# Side-chain swaps in a minibinder against YbaK/EbsC

The starting design is an 85-residue helical minibinder modeled against the prolyl-tRNA editing enzyme YbaK/EbsC, a Cys-tRNA(Pro) deacylase from Actinomycetes. All structures and binding effects here are computed, and none has been checked by experiment.

Target sequence: MTDAAETSQSAPAETRRAASDAAARGLTVEFVVRDGTGRPTNADFGGAQIVKSVVVQRGDSFVFVLTPLDGQFSWAKLRAHLGVNRLSLPDADAAYAATGYKRGTITPLGSSTAWPVIVDEGLRGQTVVVGAGSPGIGALVDADALVEAYGADTVQLTGAQTE

Starting binder: SIKEYRNRVLDALLSVREDHQMREGDPSEEQLQRLISVLRLLERAAAESGDDPDFKELAEEQIEHARKLVEKIKREIEEAARAAQ

A model of the two together, with the target as the first chain:
């Protein structure tokens, strides 16, 4: 198993940025290269919960929203939490400009701007796998440590609520 | 309620677009058809939403992005098919 420092010397530039950011924040991560090219499953990472990291646009600013991979967050709850009437998804060019990451690799780890991070309540209390900026590489991390390291808001975003 | 319906349609389009943001590689015809289906629903909802100008404006923005994405995905599928020959 390769630690963050050793991986940084031989890893793609994007993963090196993710590793450097984690180190600067005191966040312990373990980088894992998965085999295969199919859709990943939690079993591929020892049962750790895979995190879906979506970058969302609010005017000229952005927010990272982290949920379980198979979870669909409520856009209405997200708008209510942020106190806004309007949120959207950026296209790939806007997301790249905001984060430095291409489609399929977006992560708060090492983002070119430190946009706010929102974490779904369902991720707390467990080891999760977040993106590491490069295809096929995940970052194993304690979800509570991630929340602390990024000063993240924890919000119940998944699961429907009827208003 | 009509407000709940509009939000569900908008969220359906955003969810399909989230899935695209999360994926690497060449898109599939199945992804394309799913996007087109929800785009048509949102177009209808937006056309019928003159009573809610905030929803209409956001929906039209998302429709514009989705239409561009449909065309980009069509080109990518065509390019992948040519490369395989």
């Amino acid at each position: 198993m390769t630690d963050a420092a050793e991986t940084s010397q031989s890893a793609p530039a994007e993963t090196r940025r993710a590793a450097s950011d984690a180190a600067a924040r005191g966040l312990t991560v373990e980088f894992v290269v998965r085999d295969g090219t199919g859709r990943p499953t939690n079993a591929d990472f020892g049962g750790a919960q895979i995190v879906k990291s979506v970058v969302v646009q609010r005017g000229d600013s952005f927010v990272f929203v982290l949920t379980p991979l198979d979870g669909q967050f409520s856009w209405a709850k997200l708008r209510a939490h942020l106190g806004v009437n309007r949120l959207s998804l950026p296209d790939a060019d806007a997301a790249y400009a905001a984060t430095g990451y291409k489609r399929g690799t977006i992560t708060p780890l090492g983002s070119s701007t430190a946009w706010p991070v929102i974490v779904d309540e369902g991720l707390r209390g467990q080891t999760v796998v977040v993106g590491a900026g490069s295809p096929g590489i995940g970052a194993l991390v304690d979800a509570d440590a991630l929340v602390e390291a990024y000063g993240a808001d924890t919000v119940q975003l998944t699961g429907a609520q009827t208003e | 309620s009509i407000k709940e319906y509009r939000n569900r349609v908008l969220d359906a389009l955003l969810s399909v677009r989230e899935d695209h943001q999360m994926r690497e590689g060449d898109p599939s015809e199945e992804q394309l058809q799913r996007l087109i289906s929800v785009l048509r629903l949102l177009e209808r909802a937006a056309a019928e939403s003159g009573d809610d100008p905030d929803f209409k404006e956001l929906a039209e923005e998302q429709i514009e992005h989705a239409r561009k994405l449909v065309e980009k995905i069509k080109r990518e599928i065509e390019e992948a098919a040519r490369a395989a020959q």

The binder's first helix makes most of the contacts. Its D11, L14, S15, R17 and E18 face the patch around target Q72, W75 and L89, while its Q21 and M22 meet the strand carrying target V54. The following loop reaches target R103 and P135. From the third helix, binder E57 and E61 form salt bridges with target R86.

Each design is made from, and compared with, the best one so far, called the reference.

## 1. E24M

Q: Binder E24, in the loop after the first helix, rests against target P135. What happens when it becomes methionine?

A: Predicted affinity is higher, and this design becomes the reference. M24 only grazes target G104 and P135. Elsewhere, binder L14 reaches target S88 and binder H20 gains a backbone hydrogen bond to target R103, while other hydrogen bonds are lost. These contacts do not clearly explain the gain.

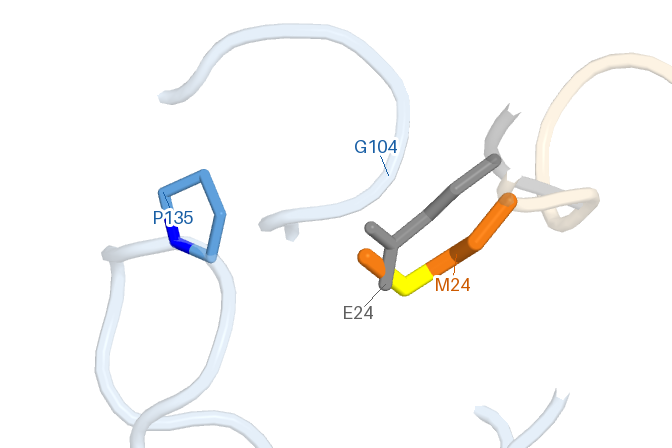
E24M near target G104 and P135, with the old binder overlaid on the new pose, the old side chain gray, the new one orange and target residues blue. In every panel, a dashed line is a polar contact in that particular model; only those that persist from model to model count as bonds in the text.

## 2. D11W

Q: On the first helix, binder D11 lies against target W75 and forms a salt bridge with target R79. How does tryptophan fare here?

A: The design is expected to be a weaker binder, so D11 stays. The binder adopts a different pose, with W11 touching target K52, Q72, F73 and W75 and hydrogen bonding to the F73 backbone. The added surface apparently cannot make up for the lost charge pair and the original seating.

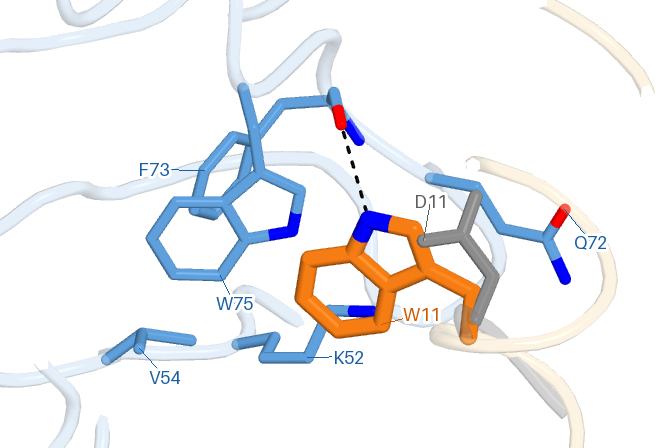
D11W with target K52, Q72, F73 and W75, the old binder overlaid on the new pose.

## 3. H65Y

Q: Binder H65, on the third helix, contacts target D91. What does tyrosine do in its place?

A: Predicted affinity is lower, and the swap is dropped. Y65 merely brushes target S88, which binder L14 no longer touches, although binder E57 gains a salt bridge with target R86. Histidine, being smaller and able to carry a positive charge, may be the better neighbor for an aspartate.

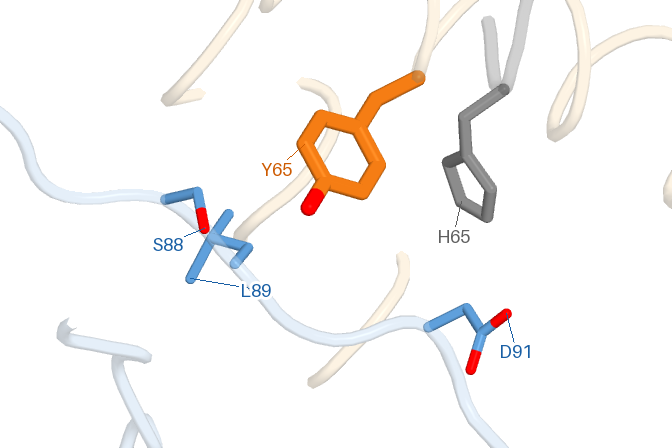
H65Y beside target S88, L89 and D91.

## 4. L14V and Q21R

Q: In the first helix, binder L14 nestles against target W75, S88 and L89, and binder Q21 shares a backbone hydrogen bond with target G104. What if they become valine and arginine, respectively?

A: Predicted affinity is far lower, and the reference stands. The binder cannot be placed reliably, so there are no new contacts to interpret. Valine may be too short for the hydrophobic patch, and arginine may be too bulky or be repelled by nearby target R103. Either swap, or both, could be responsible.

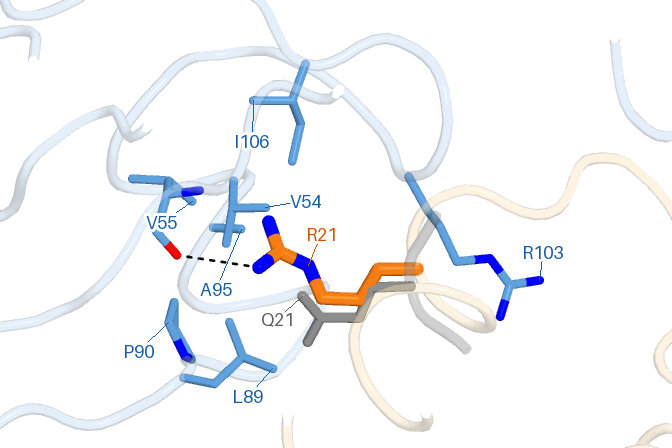
Q21R among target V54, V55, R103 and I106.

## 5. R17K and E18I

Q: Binder R17 leans on target L89 and hydrogen bonds to the backbone of target L89 and P90. Its helix neighbor E18 pairs with target K52, hydrogen bonds to target Q72 and touches target V54 and F73. How do lysine at 17 and isoleucine at 18 compare?

A: Together they are expected to make a weaker binder, and neither is kept. K17 still touches target L89 but lacks the backbone hydrogen bonds. I18 trades polar interactions for contact with target V54, F73, W75 and L89, and binder H20 loses its backbone bond to target R103. Arginine's forked tip may suit the target backbone better than lysine's amine, but the two swaps are not separated.

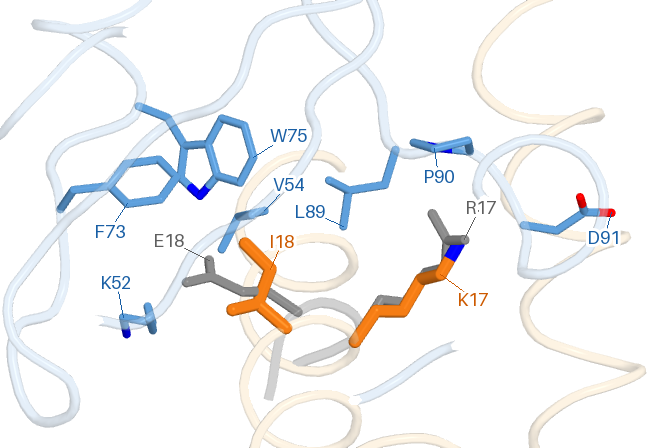
R17K and E18I with target K52, V54, F73, W75, L89 and P90.

## 6. S15P

Q: Binder S15, within the first helix, hydrogen bonds to target Q72 and W75. What is the effect of proline?

A: Predicted affinity is lower, so serine remains. P15 touches target Q72 without those hydrogen bonds, and the pose shifts. Binder H20 now reaches target A92, but binder D11 slips off target W75 and binder L14 off target S88. Proline has no hydroxyl and tends to distort helices, and both probably matter.

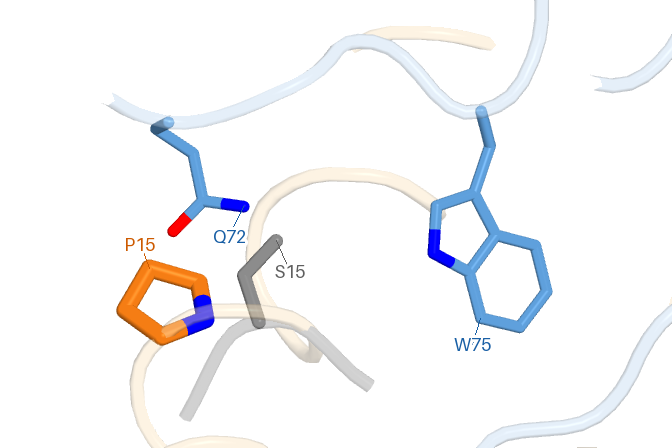
S15P next to target Q72 and W75.

## 7. L58H

Q: On the third helix, binder L58 sits against target R86. What changes with histidine?

A: This design is expected to be a much stronger binder and becomes the reference, carrying both E24M and L58H. H58 also sits against target R86, while binder Q62 gains a hydrogen bond to target S88 and binder H20 loses one to target R103. A flat, polar ring may suit arginine's guanidinium group better than leucine does, though such modest contact changes do not fully explain so large a gain.

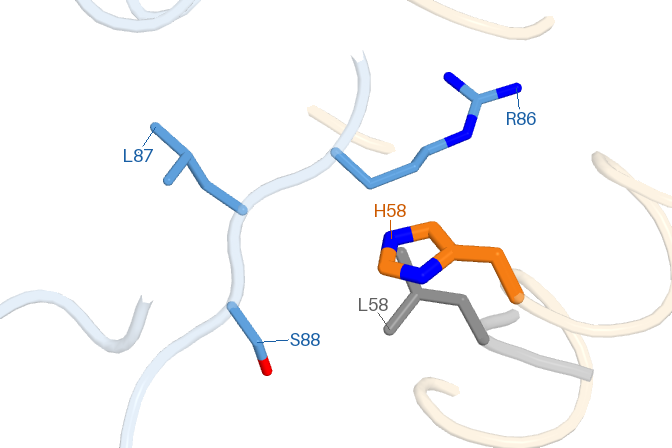
L58H alongside target R86, L87 and S88.

## 8. E18A and M24E

Q: Binder E18 has its salt bridge to target K52, its hydrogen bond to target Q72 and contacts with target V54 and F73. Binder M24 now lies on target G104, T105 and P135. What follows from alanine at 18 and a return to glutamate at 24?

A: Predicted affinity is higher, and both swaps enter the reference. A18 fits against target V54 and L89, while E24 touches target G104 and P135 and hydrogen bonds to the target's G136 backbone. Binder Q21, M22 and D54 gain contacts with target V54, L69 and R86, respectively, though binder L14 loses target S88 and L89.

A small residue at 18 may let the helix settle without the cost of partly burying a charge. Neither swap is tried alone on this reference, so the credit belongs to the pair.

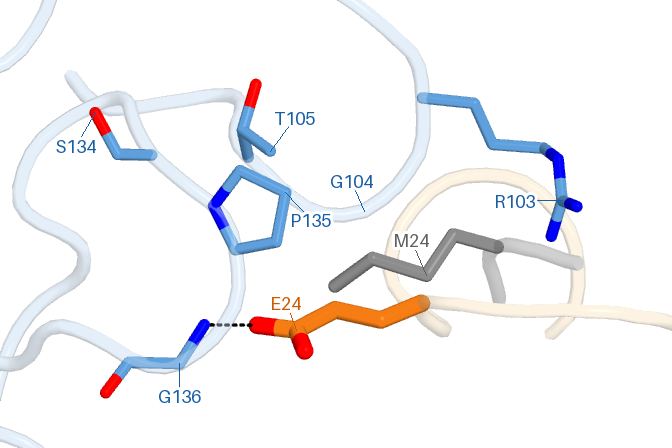
M24E near target G104, T105, P135 and G136.

## 9. E57S

Q: Binder E57, on the third helix, forms a salt bridge with target R86. How does serine compare?

A: Predicted affinity is about the same, and the reference keeps E57. S57 makes no consistent contact with the target. The salt bridge seems to add little, as is common for charge pairs exposed to water.

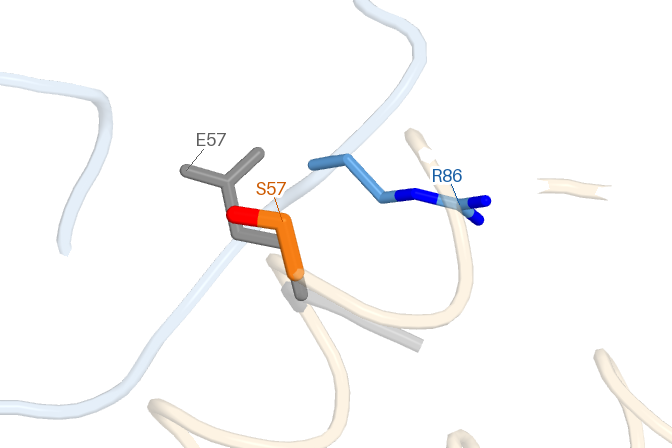
E57S with target R86.

## 10. D11V

Q: Binder D11 still touches target W75 and pairs with target R79. What does valine do here?

A: A much weaker binder is expected, and D11 is retained. No dependable pose emerges. Like tryptophan, valine removes the negative charge facing target R79, which suggests that this pairing matters. Its branching close to the backbone may also disfavor the helix.

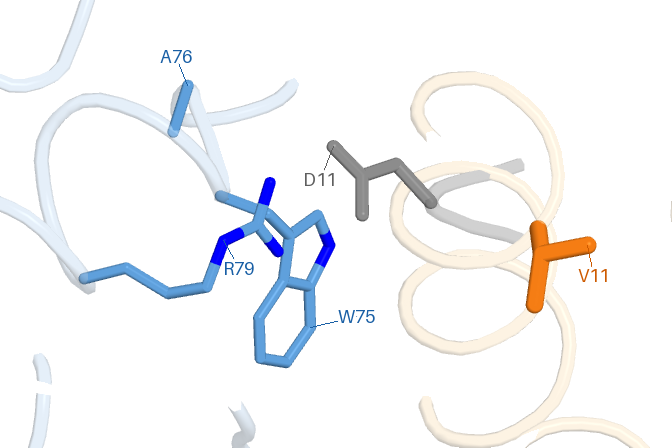
D11V with target W75, A76 and R79, the variant overlaid on the earlier design's pose.

## 11. Q62I

Q: From the third helix, binder Q62 hydrogen bonds to target S88. What happens with isoleucine?

A: There is little change in predicted affinity, so Q62 stays. I62 rests on target S88, binder H58 gains a hydrogen bond to the target's L87 backbone, and binder A18 loses touch with target L89. The gains and losses may simply cancel.

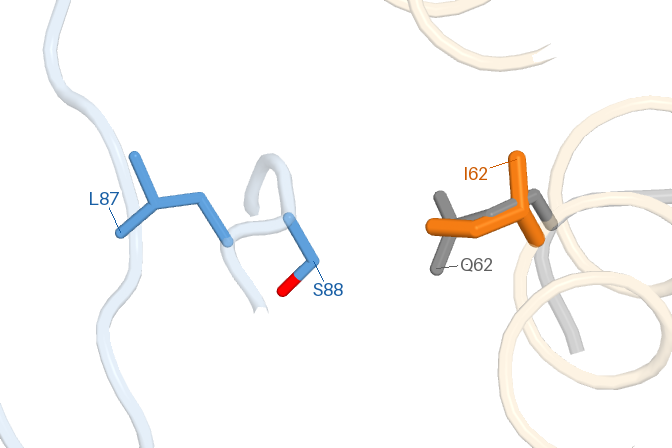
Q62I beside target L87 and S88.

## 12. R23E

Q: Binder R23, in the loop, makes a backbone hydrogen bond to target R103 and lies near the similarly charged target R39. What does reversing its charge do?

A: Predicted affinity is essentially unchanged, and the swap is not adopted. E23 keeps the backbone bond and removes the like-charge pairing, while binder A18 loses contact with target L89. The repulsion is probably mild, and the backbone bond needs no particular charge.

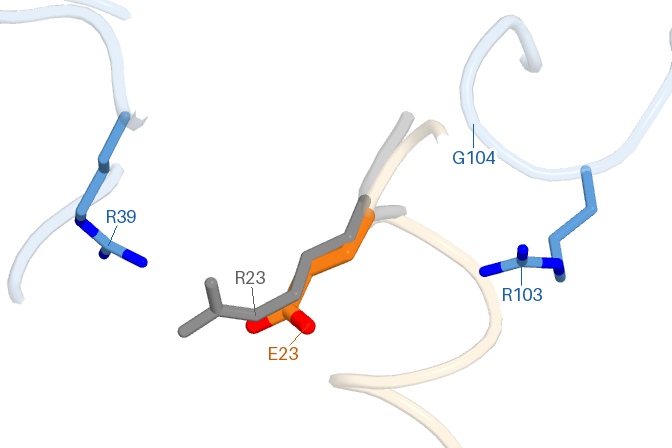
R23E with target R39, R103 and G104.

## 13. H20Q

Q: Near the end of the first helix, binder H20 lies against target R103 and makes a backbone hydrogen bond to it. How does glutamine fare?

A: The design is expected to bind about as well as the reference, which stays in place. Q20 only skims target R103, but binder R23 comes to rest on that residue, perhaps compensating despite their like charges. Binder M22 also moves from target L69 to V54.

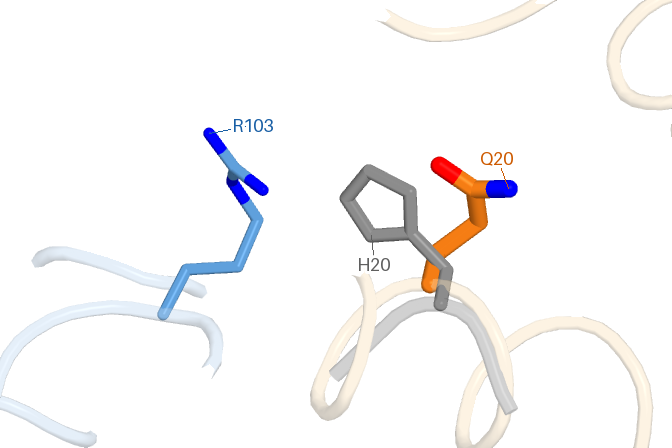
H20Q next to target R103.

## 14. A12E

Q: Binder A12, on the first helix, has no lasting contact with the target. What does glutamate bring?

A: Predicted affinity holds steady, and the reference keeps alanine. E12 does not engage the target either, which probably explains why the extra size and charge are tolerated.

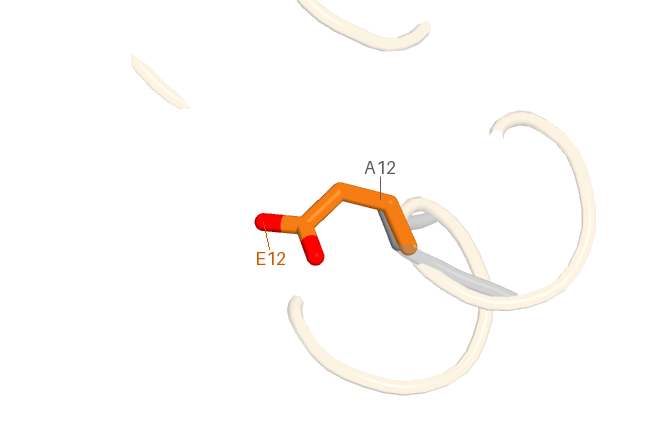
A12E, with no target residue near enough to be drawn.

## 15. E24V

Q: Binder E24 touches target G104 and P135 and hydrogen bonds to the target's G136 backbone. What if this loop residue is valine?

A: Similar affinity is predicted, so E24 remains. V24 still meets target G104 and P135 but lacks the hydrogen bond, and binder M22 loses target L69. That bond appears dispensable, which fits the earlier result with methionine.

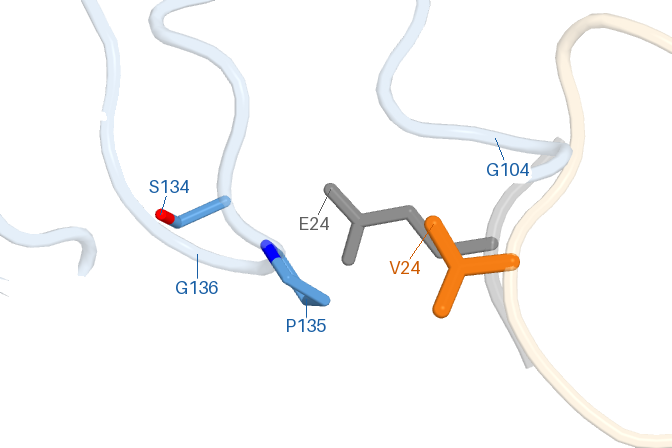
E24V near target G104, S134, P135 and G136.

## The overall best and what the target wants

Design 8 is the best overall, with predicted affinity far higher than at the start and a confidently modeled interface. Because position 24 returns to glutamate, it differs from the starting binder only by E18A and L58H.

Final binder: SIKEYRNRVLDALLSVRADHQMREGDPSEEQLQRLISVLRLLERAAAESGDDPDFKEHAEEQIEHARKLVEKIKREIEEAARAAQ

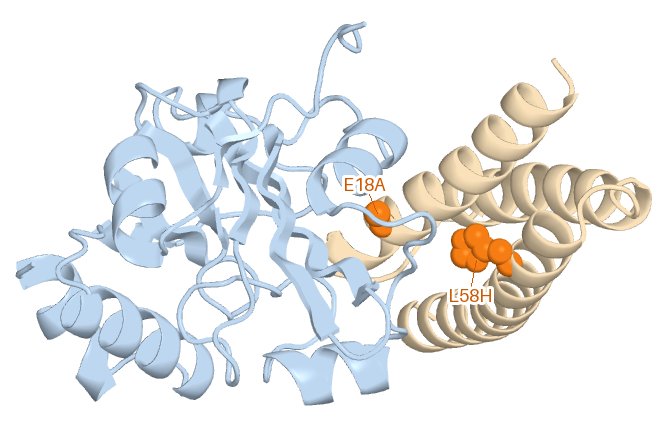
The final complex, with the target pale blue, the binder pale orange and the side chains changed by E18A and L58H as orange spheres.

The predictions favor an interface carried by the binder's first helix. They support aspartate at 11, facing target W75 and R79, and a small hydrogen-bonding serine at 15, facing target Q72 and W75. Evidence from paired swaps, which is less certain, supports leucine at 14 against target W75, arginine at 17 along the target's L89 backbone, and alanine at 18 and glutamine at 21 beside target V54.

On the binder's third helix, histidine at 58 against target R86 gives the largest predicted gain, and histidine is preferred over tyrosine at 65. Binder positions 12, 20, 23, 24, 57 and 62 tolerate the alternatives tried, even where a salt bridge or hydrogen bond disappears.

The predictions argue against hydrophobic replacements for binder D11, proline at 15, and the pairs L14V with Q21R and R17K with E18I.